Substitutions in a minibinder against a Tumebacillus viral A-type inclusion protein

The target is a Tumebacillus protein annotated as a viral A-type inclusion protein, and the sequence used here may be one domain of it. Its binding site is a long, mostly helical surface that mixes aliphatic side chains with polar and charged ones.

Target sequence: MSTITENQLSQLKDGLAKAKDMRYKAEVRKDNLLKQQEEILEQIRAEGVDPDALDLEIEKLEQEIAQLAEEVQGMIPWDLIKG

Starting 69-residue minibinder: MSKAEKLEKIMKTFKQMMEELEKAMEEAEEEEDDEDTDETKKLKFQAIRLKKLRADKVFLKALRAILKA

This is the structural model for those sequences.
Amino acid sequence: MSTITENQLSQLKDGLAKAKDMRYKAEVRKDNLLKQQEEILEQIRAEGVDPDALDLEIEKLEQEIAQLAEEVQGMIPWDLIKG
Amino acid sequence: MSKAEKLEKIMKTFKQMMEELEKAMEEAEEEEDDEDTDETKKLKFQAIRLKKLRADKVFLKALRAILKA
Repeated sequence: MSTITENQLSQLKDGLAKAKDMRYKAEVRKDNLLKQQEEILEQIRAEGVDPDALDLEIEKLEQEIAQLAEEVQGMIPWDLIKG
Repeated sequence: MSKAEKLEKIMKTFKQMMEELEKAMEEAEEEEDDEDTDETKKLKFQAIRLKKLRADKVFLKALRAILKA
């Protein structure tokens, strides 16, 4: 009598099918994540920014905003803001 | 339109834009609960931050132009 019973063959078959299904689902998930990443990169490019320079652009914007805010605060006609 | 009326409309528009950006940031945080890579999560938050900073800059430039007129 073989060392593999009909029950053991069925379990191996189910295990193989499950492993193939898990690999397929992992591949689909990878494809979805790559699509999400590309969509985000397109958003960054639409802002006119090279994704490789994103950190630098953010830092530059923060400095420009700080300078603008200081300039504007000195110019605000506080009495006119009440409308 | 007076300067005060222009300022009020610009501030209202800015408030609406910031609310939309805050909502998008909250949705991005809620969606990152599983197997997103660290790089993808960073890109999502940086893209939203970029839009927020651009909106701040646009608002301040518009305000400066009104104040100079």

All structures are predicted, and all binding outcomes are computed from them rather than measured. Each trial makes a substitution in the best binder so far, called the parent sequence, and is compared with it.

Trial 1 makes E35D in a binder loop, where Glu35 lies against target Arg29 and forms a salt bridge with it. The variant is predicted to associate with the target about as readily as the parent sequence, which is retained. Asp35 keeps the salt bridge with less packing, so the shorter acid probably suffices.

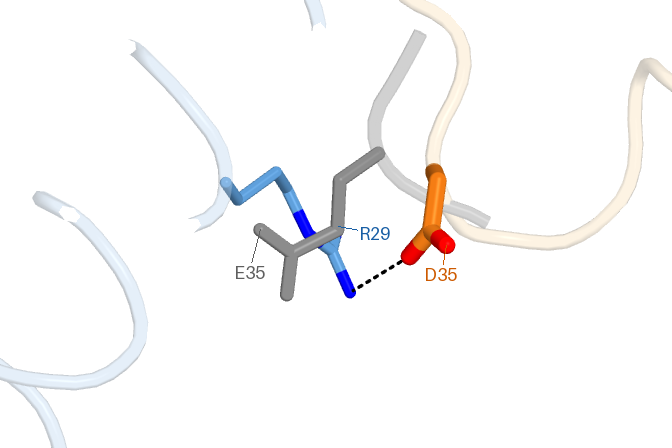
E35D beside target Arg29, with the old binder laid onto the new pose, the old side chain in gray, the new one in orange and the target residue in blue. Each close-up shows one of several predicted models, with close polar atoms joined by dashes; a bond that most other predictions lack is treated as absent in the text.

Trial 2 makes L50D in the binder's second helix, where Leu50 contacts target Glu47, Val49 and Leu54. In this model, the substitution appears to leave the binder far worse at binding, and it is discarded. No reliable pose emerges from which to read contacts. A likely cause is the cost of burying a carboxylate beside hydrophobic residues and another acid.

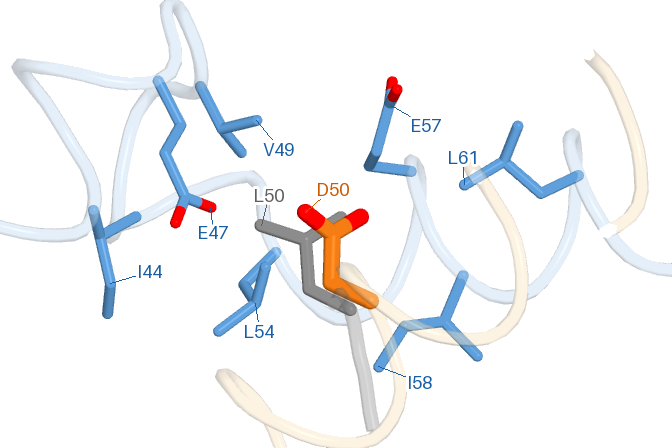
L50D with target Ile44, Glu47, Val49, Leu54, Ile58 and Leu61.

Trial 3 makes L43S earlier in that helix, where Leu43 rests on target Gln37 and Leu41. The substitution seems to hurt predicted binding severely and is dropped. The complex can no longer be modelled with confidence, plausibly because a small, polar serine removes hydrophobic packing and supports the helix less well.

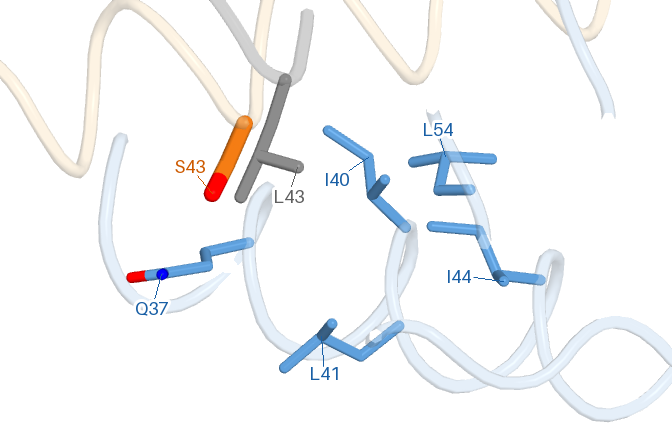
L43S with target Gln37, Ile40, Leu41, Ile44 and Leu54.

Trial 4 makes D56T in the second helix, where Asp56 lies against target Ile65. The variant is predicted to associate more readily and becomes the parent sequence. Thr56 still meets Ile65, and its uncharged, methyl-bearing side chain probably suits that nonpolar neighbour better. Elsewhere, binder Thr37 gains contact with target Leu33 and binder Arg49 with target Ile58, while binder Lys42 loses its salt bridge to target Asp55.

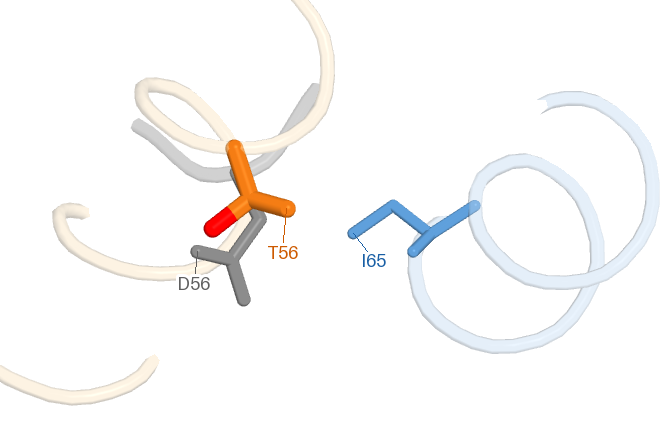
D56T beside target Ile65.

Trial 5 makes K57R in the second helix, where Lys57 forms a salt bridge with target Glu64. In this model, the binder appears no better or worse at binding, and the parent sequence stands. Arg57 preserves the bridge and also reaches target Leu61, to no evident benefit.

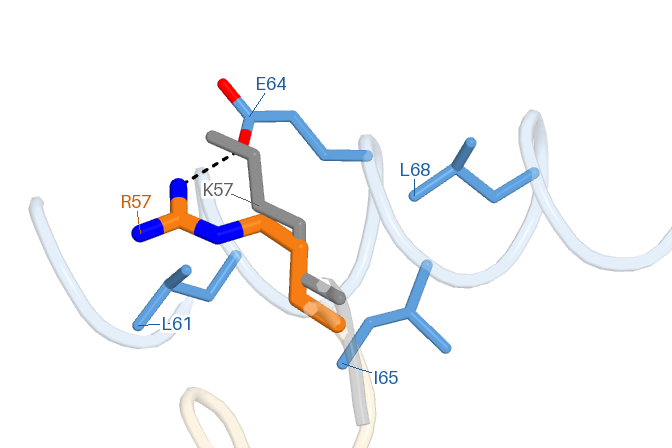
K57R with target Leu61, Glu64, Ile65 and Leu68.

Trial 6 makes K68L near the binder's C terminus, where Lys68 touches target Met75. The substitution seems neutral for predicted binding and is not kept. Leu68 touches the same methionine, suggesting that lysine's hydrocarbon stem already supplies the useful contact.

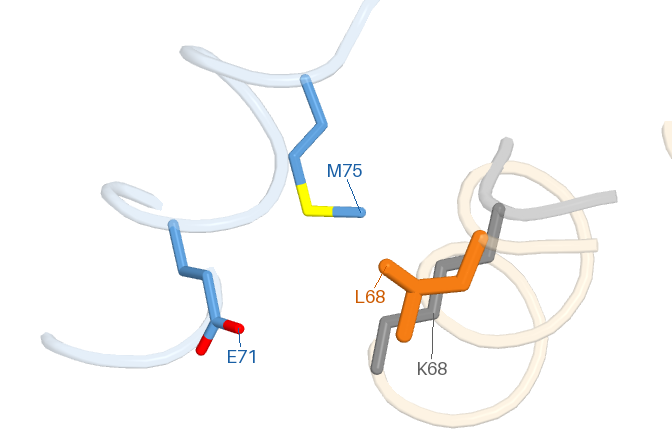
K68L with target Glu71 and Met75.

Trial 7 makes K61L in the second helix, where Lys61 rests on target Leu68. The variant is expected to associate about as readily as the parent sequence, which is retained. Binder Leu61 keeps that contact, while binder Arg49 loses target Ile58. A fully nonpolar side chain apparently adds little here.

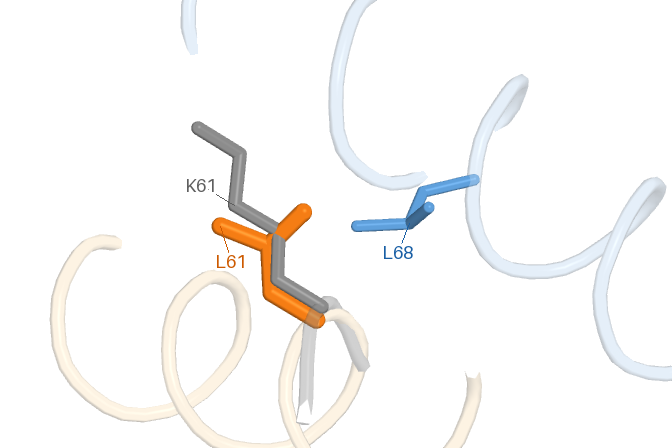
K61L beside target Leu68.

Trial 8 makes R64K late in the second helix, where Arg64 lies against target Leu68, Glu71 and Met75 and pairs with the glutamate's charge. Modelled binding appears no better or worse, and arginine stays. Lys64 retains the salt bridge and the Met75 contact, which may be enough, although its other packing and the contact of binder Arg49 with target Ile58 disappear.

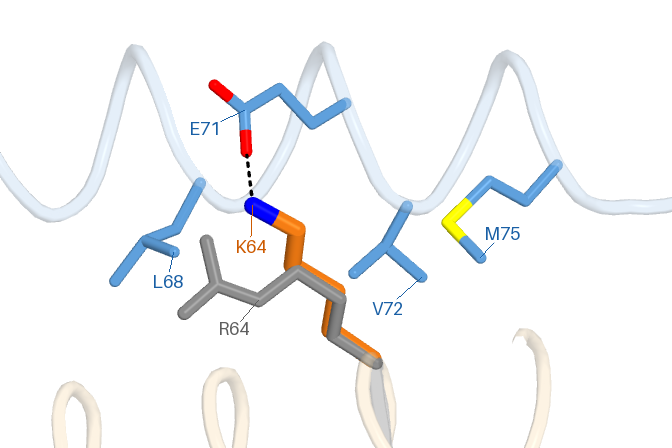
R64K with target Leu68, Glu71, Val72 and Met75.

Trial 9 makes K57N, replacing the lysine paired with target Glu64. The substitution seems neutral for computed binding and is not adopted. Asn57 lies against target Leu61 and Ile65, and binder Leu67 reaches target Ile76. Binder Lys61 takes over the salt bridge to Glu64, which may compensate for the lost charge.

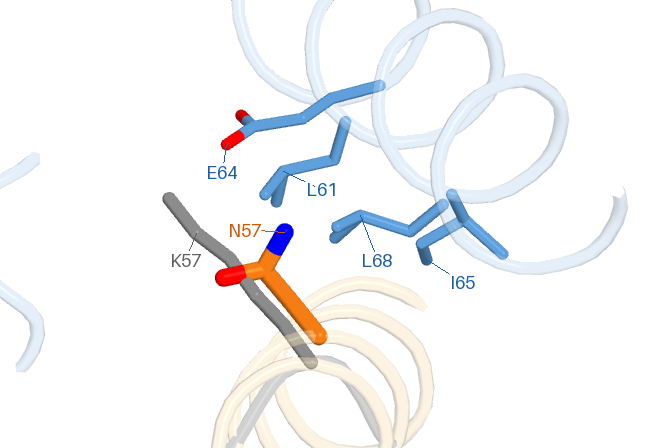
K57N with target Leu61, Glu64, Ile65 and Leu68.

Trial 10 makes A47L in the second helix, where Ala47 touches target Ile44. The variant is predicted to associate more readily, so the parent sequence now carries A47L+D56T. Leu47 spans target Ile40, Gln43 and Ile44, probably covering hydrophobic surface that alanine cannot reach. Binder Leu50 exchanges target Val49 for Ile58 and Leu61, while binder Arg54 loses its packing against target Glu47 and its salt bridge to target Glu57.

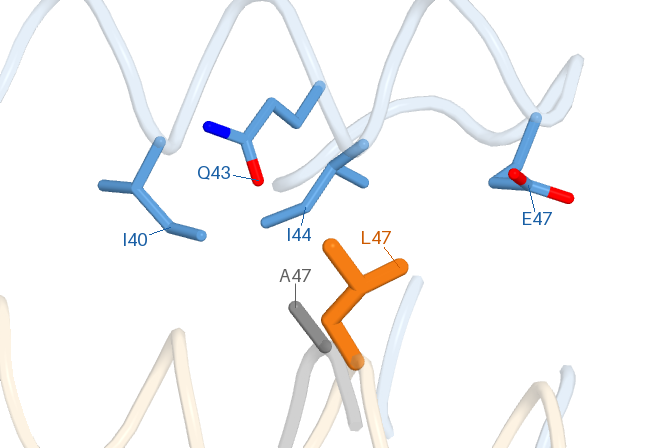
A47L with target Ile40, Gln43, Ile44 and Glu47.

Trial 11 makes K57R in the new parent sequence, where Lys57 still pairs with target Glu64. In this model, binding appears neither better nor worse, and lysine stays. Arg57 holds the salt bridge and lies against target Leu61 and Glu64, suggesting that the two basic residues are interchangeable here.

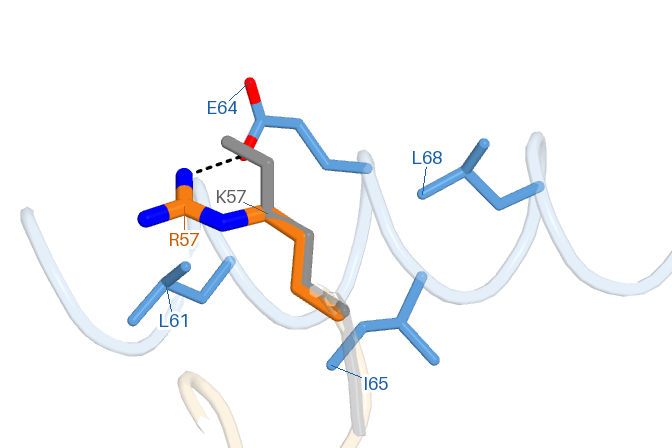
K57R among target Leu61, Glu64, Ile65 and Leu68.

Trial 12 makes V58S in the second helix, where Val58 has no persistent contact with the target. The substitution seems neutral for predicted binding and is set aside. Ser58 also stays off the interface, which probably explains the tolerance. Binder Lys57 gains contact with target Ile65, and binder Leu50 loses target Leu61.

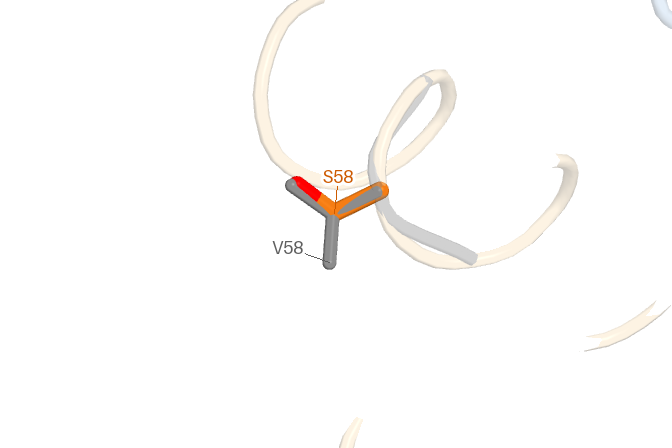
V58S, with no target residue close enough to be drawn.

Trial 13 makes R64K in the A47L+D56T background, where Arg64 contacts target Leu68 and Met75 as well as its salt-bridge partner Glu71. The variant is predicted to associate about as readily as the parent sequence, which stands. Lys64 again keeps the bridge and the Met75 contact, so arginine's extra bulk seems dispensable. Binder Leu50 loses contact with target Leu61.

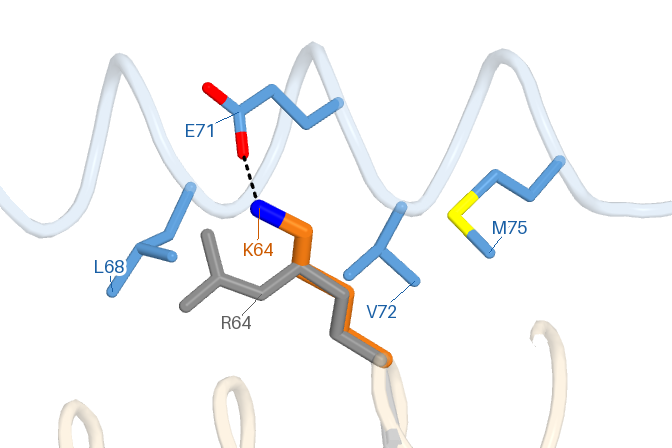
R64K among target Leu68, Glu71, Val72 and Met75.

Trial 14 makes E19A in the first helix, where Glu19 has no regular partner on the target. In this model, the binder appears no better or worse at binding, and glutamate stays. Ala19 likewise makes no lasting contact, consistent with a position outside the interface.

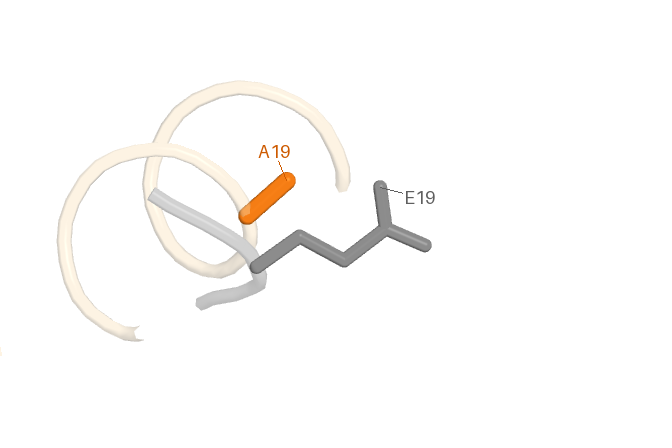
E19A, with no target residue near enough to be shown.

Trial 15 makes D36L in the binder loop, where Asp36 grazes target Leu33 and Gln36. The substitution seems to hurt predicted binding and is discarded. Leu36 makes the same marginal contacts, so these do not explain the result. Aspartate may better support the loop's conformation.

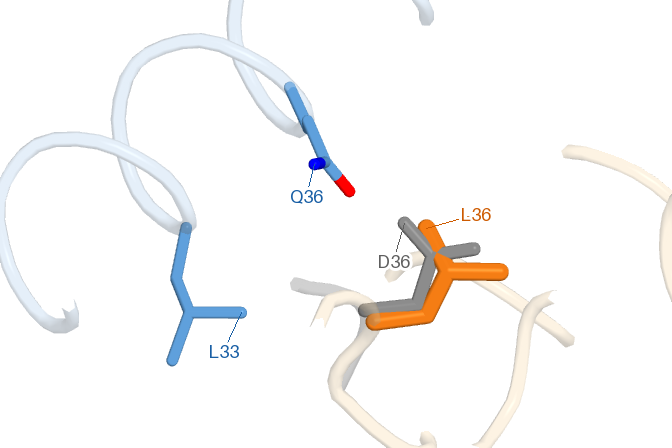
D36L with target Leu33 and Gln36.

Trial 16 makes R49N in the second helix, where Arg49 forms a salt bridge with target Glu62. The variant is expected to associate about as readily as the parent sequence and is not kept. Asn49 only brushes target Ile58, and binder Leu50 loses contact with target Glu47. The bridge to Glu62 therefore appears dispensable.

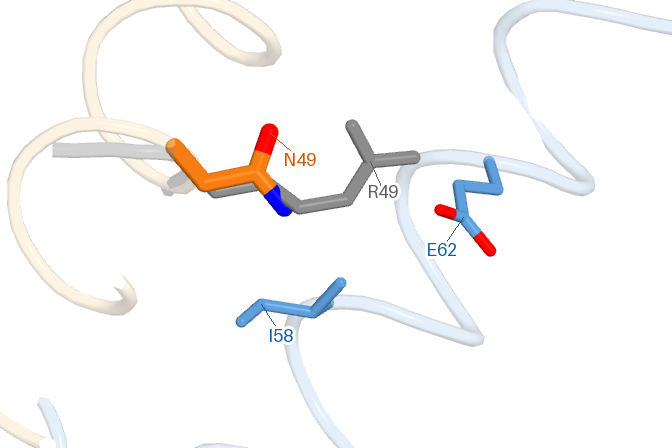
R49N with target Ile58 and Glu62.

Trial 17 makes Q46K in the second helix, where Gln46 rests on target Leu54 and Ile58 and hydrogen-bonds to target Asp55. Modelled binding appears no better or worse, and glutamine stays. Lys46 contacts the same residues, now with a salt bridge to Asp55, and binder Leu50 gains contact with target Glu57. One polar interaction seemingly replaces another of similar value.

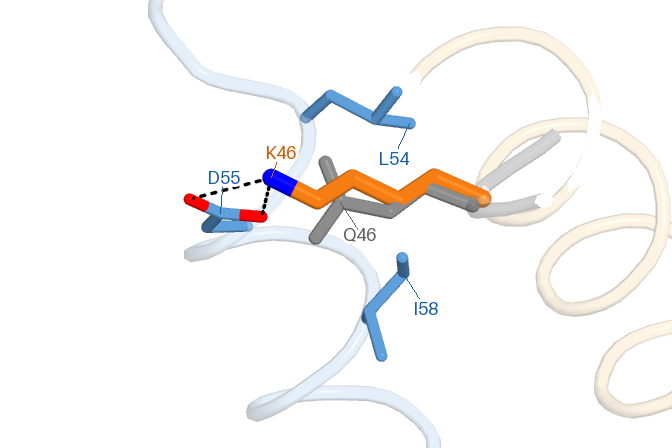
Q46K with target Leu54, Asp55 and Ile58.

Trial 18 makes R49A, replacing the arginine paired with target Glu62. The substitution seems to hurt predicted binding greatly and is dropped. The binder adopts a different pose, with Ala49 against target Leu54. Loss of the salt bridge alone cannot account for this, since asparagine also lacks it. A larger or polar side chain may help set the pose, but the contacts do not establish why.

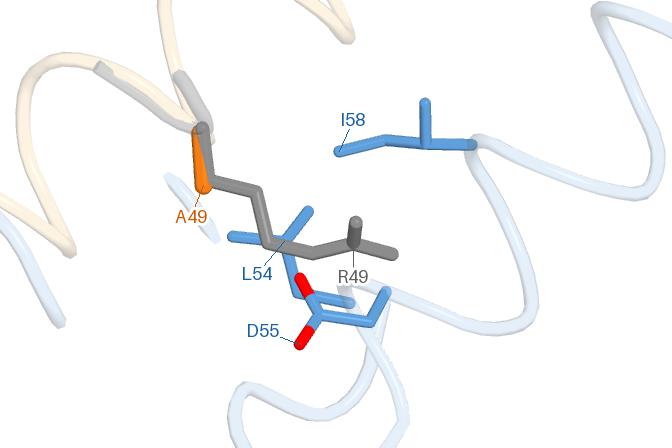
R49A with target Leu54, Asp55 and Ile58, the old binder laid onto the new pose.

Trial 19 makes E39D near the start of the second helix, where Glu39 lightly touches target Gln37. The variant is predicted to associate about as readily as the parent sequence, which is retained. Asp39 has no stable target contact, suggesting that the original one matters little. Salt bridges form from binder Asp36 to target Arg29 and from binder Arg54 to target Glu57, while binder Leu50 loses target Leu61.

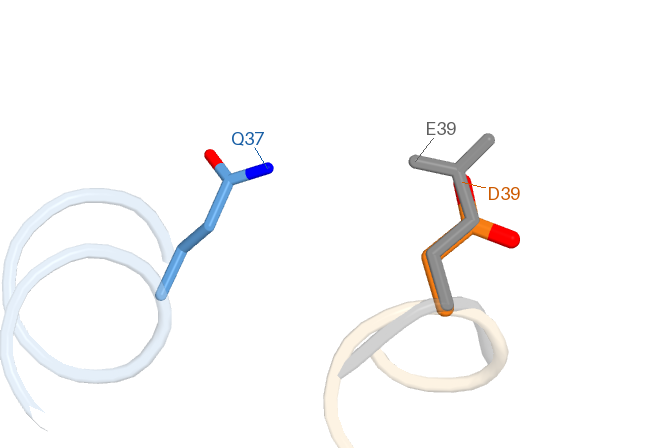
E39D beside target Gln37.

The best design is A47L+D56T. Its predicted binding is far better than that of the starting design, and its interface is modelled with confidence.

Final sequence: MSKAEKLEKIMKTFKQMMEELEKAMEEAEEEEDDEDTDETKKLKFQLIRLKKLRATKVFLKALRAILKA

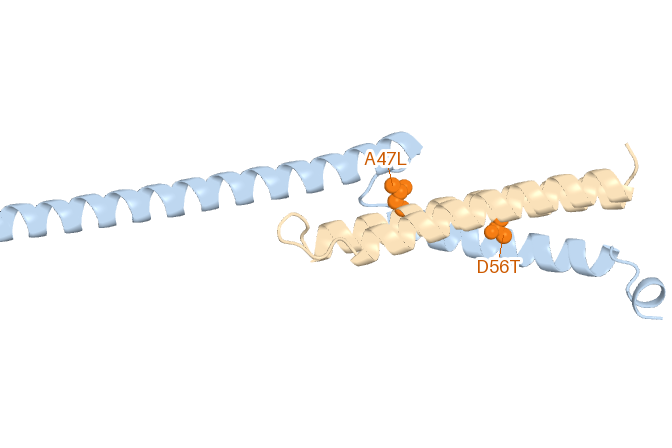
The whole final complex, with the target in pale blue, the binder in pale orange and the A47L+D56T side chains as orange spheres.

The predictions favor a binder that lays a hydrophobic helical face along the target's aliphatic surface. Leucine is preferred at binder positions 43 and 47, against target Ile40 and Ile44, and at position 50, against target Leu54, Ile58 and Leu61. Uncharged threonine is preferred to aspartate at position 56, opposite target Ile65. Binder Leu53, Leu60, Leu63 and Leu67 extend this face toward target Met75, and binder Arg54 pairs with target Glu47, although no trial tests these positions.

Around that face, the predictions accept glutamine or lysine at binder position 46, lysine, arginine or asparagine at 57, either lysine or arginine at 64, and either acid at 35. Leucine at 61 or 68 brings no computed gain. The substitutions to avoid are serine at 43, aspartate at 50, leucine at loop position 36, and alanine at 49, where arginine and asparagine both serve.